Reading mutations in a minibinder for a Deinococcus MarR-type protein

The target is an HTH marR-type domain-containing protein from Deinococcus: MTPEQDQFIQRMTQVFEAQGAQRILGMLLGALLIHPEGQMNAQELQESLHVSRAAVSQGCTTLEQIGFIEKIRVKGERKSYYRIRPGVWERIALQGIKKLQMFVDVADYGLQLAPNSQLADMKSFFEYWQAAYPRILAEWHSTRKQP

The starting binder is: SIIERLRRAAEKAYQKFVRLFANFPDADGFARNMLFDRIFSEMFDLYQEALEEVRREVGDEGLRPEAEEALRAIFTDYIYRMIAVMQ

All structures and binding outcomes here are computed predictions, with no affinity measurement behind them.

What happens when the binder takes A31→Q and F36→L? In its second helix, A31 grazes the target's L25, T62 and I66, while F36 rests on the target's K99 and M102. The pair is predicted to impair binding severely, and the model finds no convincing way to dock it. Glutamine may crowd a tight spot, or leucine may cover less than the ring does.

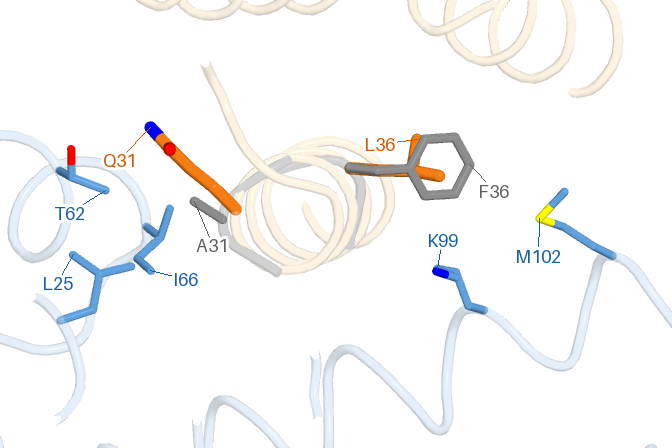
A31→Q and F36→L near the target's L25, I66, K99 and M102, with old side chains gray, new ones orange and target residues blue. Dashes in these pictures mark polar contacts in a single prediction; the discussion ignores those that don't recur across predictions.

How does the binder fare with R38→H and I83→N? R38 hydrogen-bonds to the backbone of the target's Q65 and leans on I66, and I83, in the third helix, meets the target's M102. The predicted effect is negative. H38 only brushes the target's Q95, and N83 hardly reaches M102. Histidine is probably too short for the hydrogen bond, and polar asparagine is a poor partner for methionine.

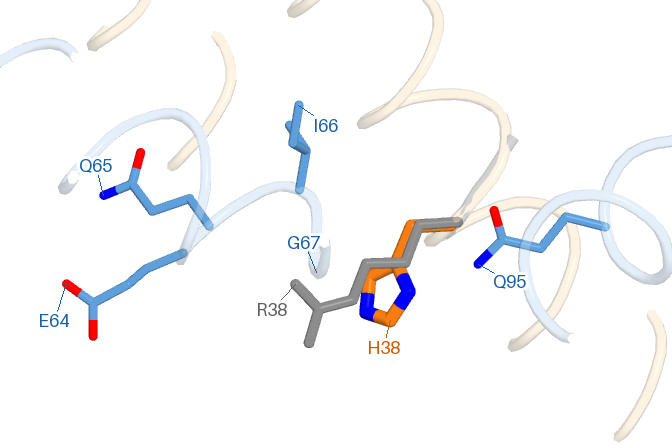
R38→H beside the target's Q65, I66 and Q95.

What about S41→G with F44→Y? S41 touches the target's Q95 and hydrogen-bonds to K98, while F44 lies against the target's K98, Q101 and Q130. This design is predicted to be harmless, though no gain. Glycine gives up the hydrogen bond, and tyrosine keeps K98 and Q101 but not Q130, so the lost contacts seem dispensable.

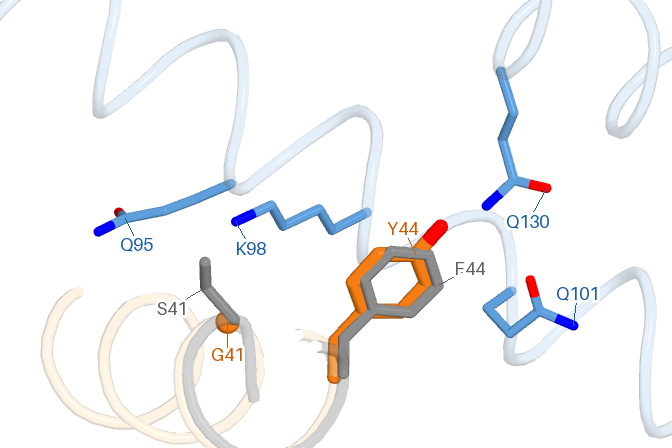
S41→G and F44→Y with the target's Q95, K98, Q101 and Q130.

Suppose the mutations are R38→Q and F40→I? R38 holds the target's Q65 backbone, and F40 spreads over the target's K98, K99, Q101 and M102. Predicted binding is about unchanged. Q38 preserves the hydrogen bond, suggesting that this position can do without a charge. I40 retains only K99, though new packing by the binder's F30 and L35 on the target's I66 may compensate.

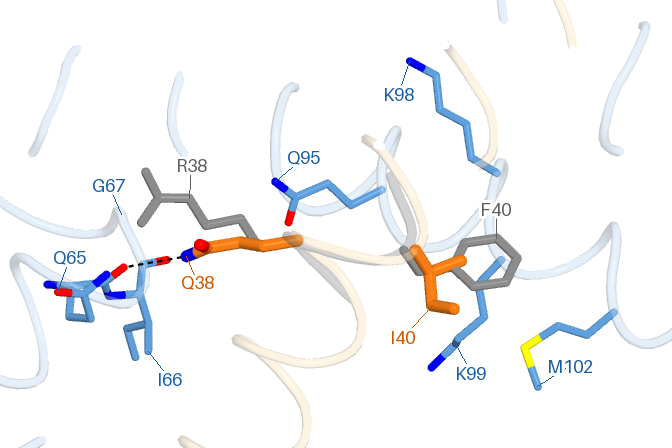
R38→Q and F40→I among the target's Q65, I66, K99 and M102.

Where do L35→N and F36→A lead? L35 lightly touches the target's Q65 and I66, and F36 covers the target's K99 and M102. The predicted effect is strongly negative, with no reliable bound arrangement. Both mutations remove hydrophobic bulk from the second helix, which could weaken the interface or the binder's own fold.

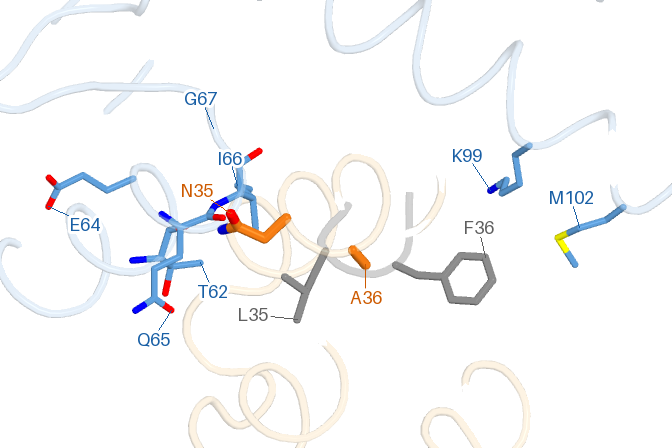
L35→N and F36→A, overlaid on the earlier pose, near the target's Q65, I66, K99 and M102.

What follows from F30→V and L35→S? F30 nestles among the target's F16, Q19, G20, A21 and F68, with its backbone hydrogen-bonded to G20, while L35 skims the target's Q65 and I66. The design is predicted to be very harmful, and its placement on the target becomes uncertain. Valine probably cannot fill the ring's pocket, although the serine may share the blame.

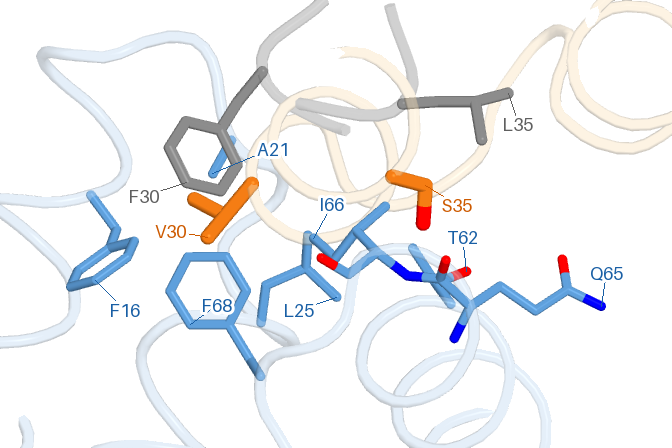
F30→V and L35→S, overlaid on the earlier pose, near the target's F16, A21, I66 and F68.

How do F44→G and R72→N play out? F44 sits on the target's K98, Q101 and Q130, and R72, in the third helix, forms a salt bridge with the target's D108. Together they are predicted to impair binding greatly. Neither new residue keeps a steady hold on the target. A packing surface and a charge pair vanish at once, and glycine may also loosen the helix.

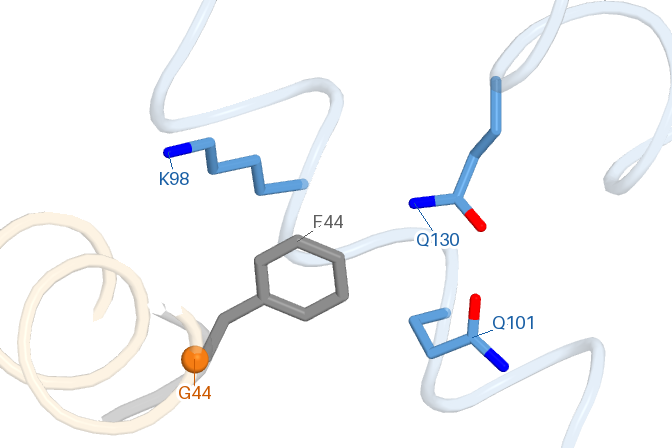
F44→G opposite the target's K98, Q101 and Q130.

And if the design carries F30→L and R72→M? F30 occupies the pocket by the target's F16 and F68, and R72 pairs with the target's D108. The predicted effect is again large and negative, leaving no trustworthy complex. Leucine lacks the flat aromatic face and methionine lacks the charge, so either could be responsible.

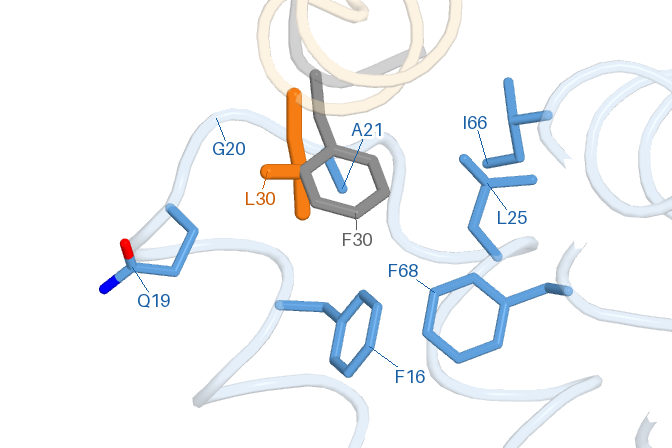
F30→L among the target's F16, G20, A21 and F68.

What do D28→E and F44→H do? D28, in the loop before the second helix, touches the target's A21 and Q22 and hydrogen-bonds to the Q22 backbone. F44 meets the target's K98, Q101 and Q130. The combination is predicted to be harmful. Yet E28 keeps those contacts, and H44 touches the same residues as the tolerated tyrosine. The contacts do not explain this result, though histidine's smaller, more polar ring may pack less well.

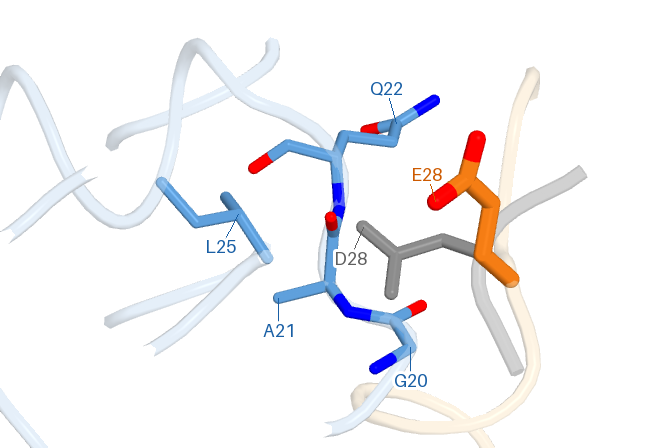
D28→E next to the target's G20, A21 and Q22.

What comes of combining G29→R with F44→Y? G29 begins the second helix and shares a backbone hydrogen bond with the target's G20, while F44 contacts the target's K98, Q101 and Q130. This design is predicted to improve binding and replaces the start as the running best. R29 keeps the backbone bond, and Y44 stays on K98 and Q101. No new contact accounts for the gain. Arginine may steady the helix better than flexible glycine, but neither mutation is tested alone.

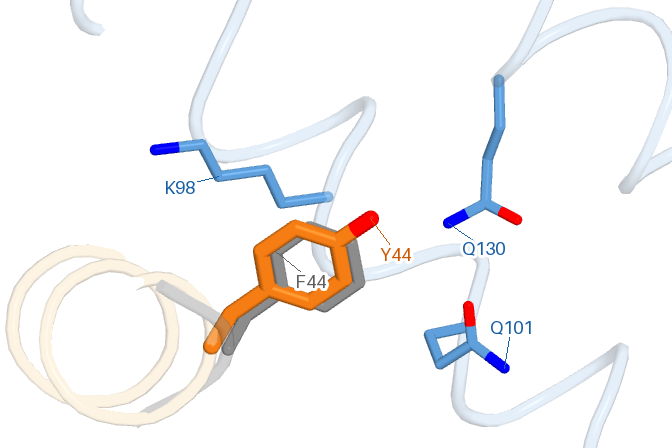
F44→Y facing the target's K98, Q101 and Q130.

With R29 and Y44 carried forward, what do F40→I and I79→S bring? F40 now rests on the target's K98, K99 and M102, and I79, in the third helix, also touches M102. The predicted effect is positive, so both enter the running best. I40 holds K99 and M102, and S79 still reaches M102. The binder's S41 and D45 gain packing on the target's K98, although S41 loses its hydrogen bond, and the binder's F75 packs on Q101. Smaller side chains may let the surfaces settle together.

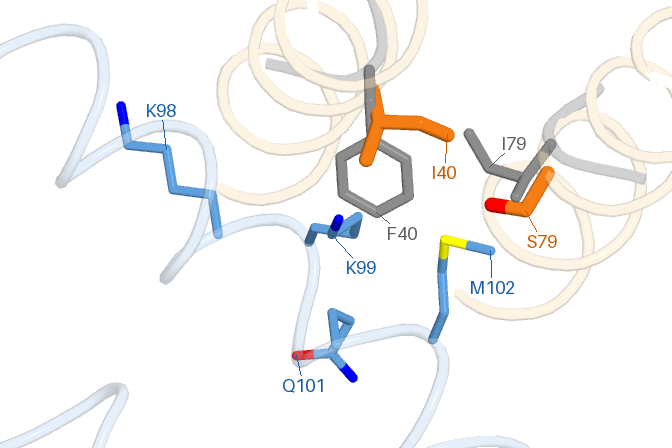
F40→I and I79→S around the target's K98, K99, Q101 and M102.

How does this binder respond to F36→N and S41→E? F36 lies over the target's K99 and M102, and S41 against the target's Q95 and K98. The pair is predicted to impair binding. E41 gains a hydrogen bond to Q95 and a salt bridge to K98, but N36 loses steady contact, and the binder's R29 loses its backbone bond to the target's G20. The new polar links apparently cannot make up for these losses.

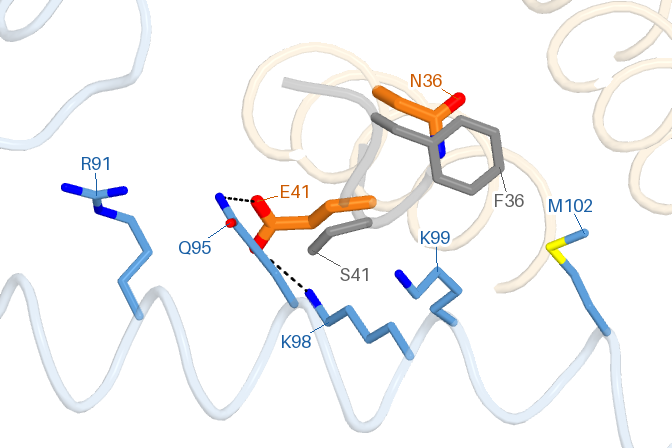
F36→N and S41→E with the target's Q95, K98, K99 and M102.

What is the effect of P25→R and S41→A? P25, in the loop, touches the target's Q22, while S41 contacts the target's Q95 and K98. The design is predicted to be helpful, and both mutations join the running best. R25 has no lasting target contact, and A41 packs where serine did, so the contacts leave the gain unexplained. Alanine's preference for helices, or a freer loop, could contribute.

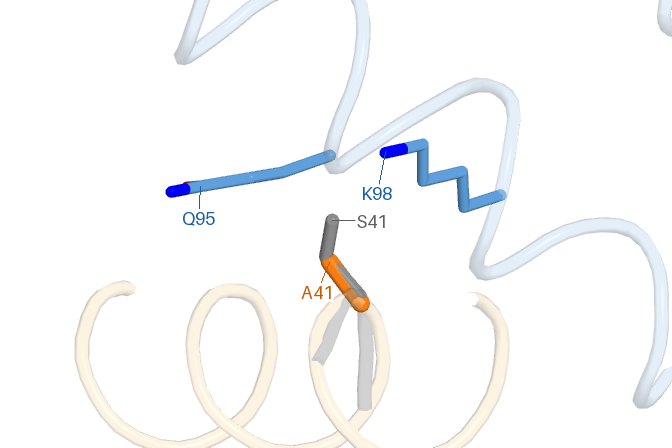
S41→A beside the target's Q95 and K98.

What happens with F36→Y and R38→L? F36 bears on the target's K99 and M102, and R38 bonds to the target's Q65 backbone. The predicted effect is negative. L38 trades the hydrogen bond for packing on the target's I66. Y36 keeps K99 but loses M102, as do the binder's I40, F75 and I83. Even an added hydroxyl may disturb the cluster around this methionine, though the leucine could matter too.

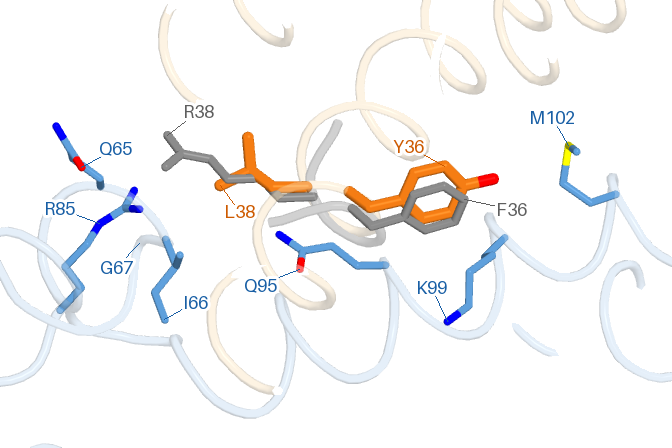
F36→Y and R38→L near the target's Q65, I66, K99 and M102.

How about K16→E together with Y44→F? K16, in the first helix, has no regular contact with the target, and Y44 lies on the target's K98 and Q101. These mutations are predicted to be harmless but are not kept. E16 also stays clear of the target, and F44 regains Q130. The ring at 44 seems to matter more than its hydroxyl.

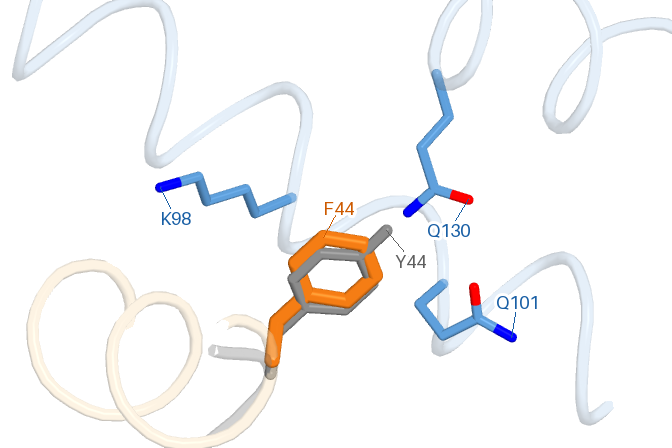
Y44→F against the target's K98, Q101 and Q130.

Where do A27→G and I83→V leave things? A27, in the loop, just grazes the target's Q22, and I83 presses on the target's M102. The predicted effect is neutral, and the running best stands. G27 loses its faint contact and V83 only skims M102, suggesting that both positions are peripheral.

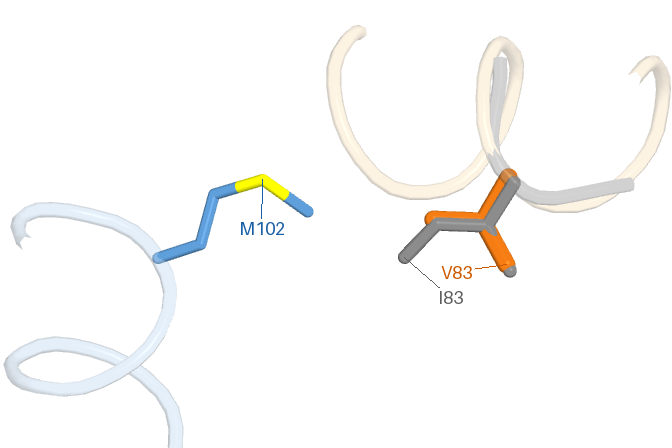
I83→V near the target's M102.

What if the binder takes R29→L and F36→M? R29 both packs on the target's G20 and bonds to its backbone, while F36 covers the target's K99 and M102. This pairing is predicted to be harmful. L29 scarcely meets G20, M36 finds no stable contact, and the binder's I40 and F75 slip off M102, although its Y80 now reaches that residue. A flexible hydrophobic chain seems a poor substitute for the ring, and the lost backbone bond may add to the cost.

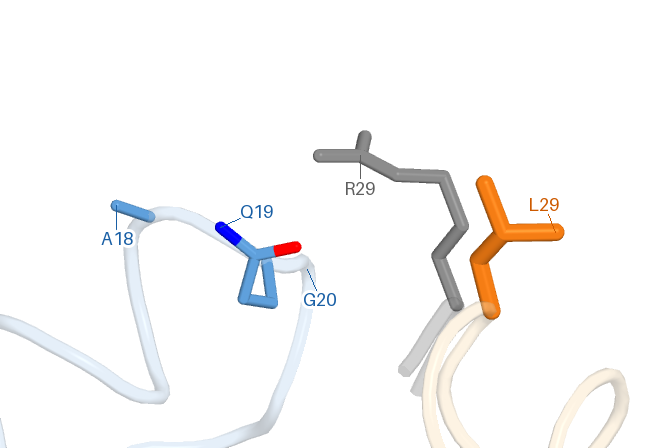
R29→L alongside the target's A18, Q19 and G20.

What results from R38→E and Y44→R? R38 donates a hydrogen bond to the target's Q65 backbone, and Y44 rests on the target's K98 and Q101. The design is predicted to impair binding. E38, whose carboxylate cannot donate that bond, only brushes the target's Q65 and Q95. R44 keeps the packing and hydrogen-bonds to Q130, but its positive charge may sit poorly beside K98.

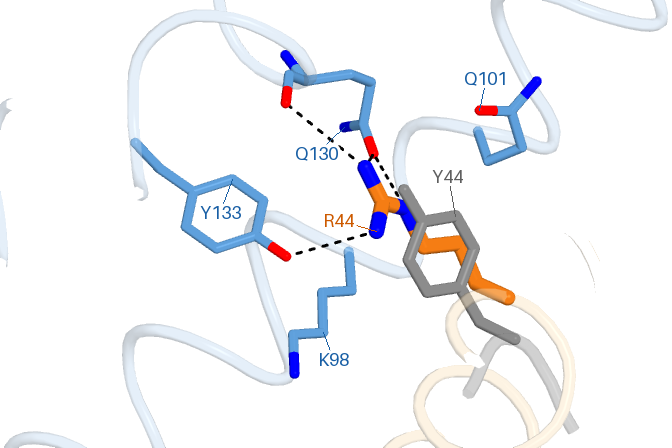
Y44→R among the target's K98, Q101, Q130 and Y133.

The best design overall carries P25→R, G29→R, F40→I, S41→A, F44→Y and I79→S. It is predicted to improve binding greatly over the start, and its modelled interface is confident.

Its sequence is: SIIERLRRAAEKAYQKFVRLFANFRDADRFARNMLFDRIIAEMYDLYQEALEEVRREVGDEGLRPEAEEALRAIFTDYSYRMIAVMQ

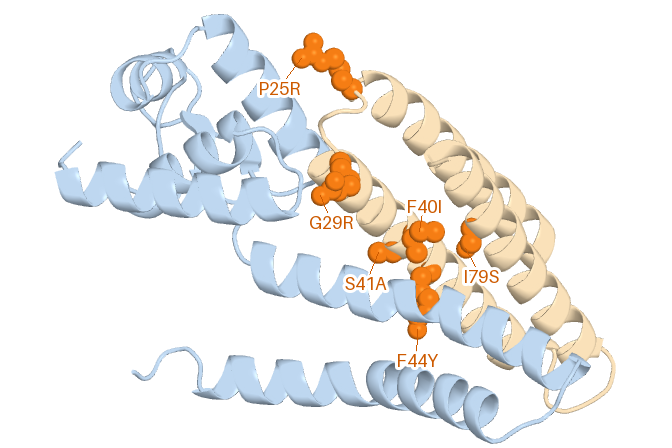
The whole final complex, with the target pale blue, the binder pale orange and the side chains that differ from the start as orange spheres.

What, then, does this target want? The predictions favor phenylalanine at binder position 30, in the pocket by the target's F16 and F68, and at 36, over the target's K99 and M102. Every design replacing either fares worse, though always with a second mutation present. They also favor phenylalanine or tyrosine at 44, against the target's K98 and Q101, and a long hydrogen-bond donor, arginine or glutamine, at 38 to reach the target's Q65 backbone.

Around these anchors, the favored binder keeps backbone bonds from positions 29 and 30 to the target's G20, with compact side chains at 40, 41 and 79. Its M34, never varied, packs on the target's I66, F68 and I92. Its charges complement the target's: D37 pairs with K99, D45 with K98, and R72 with D105 and D108. The predictions argue against giving up the aromatic anchors, even when new polar bonds appear elsewhere, and, less certainly, against making position 35 polar or removing the charge at 72.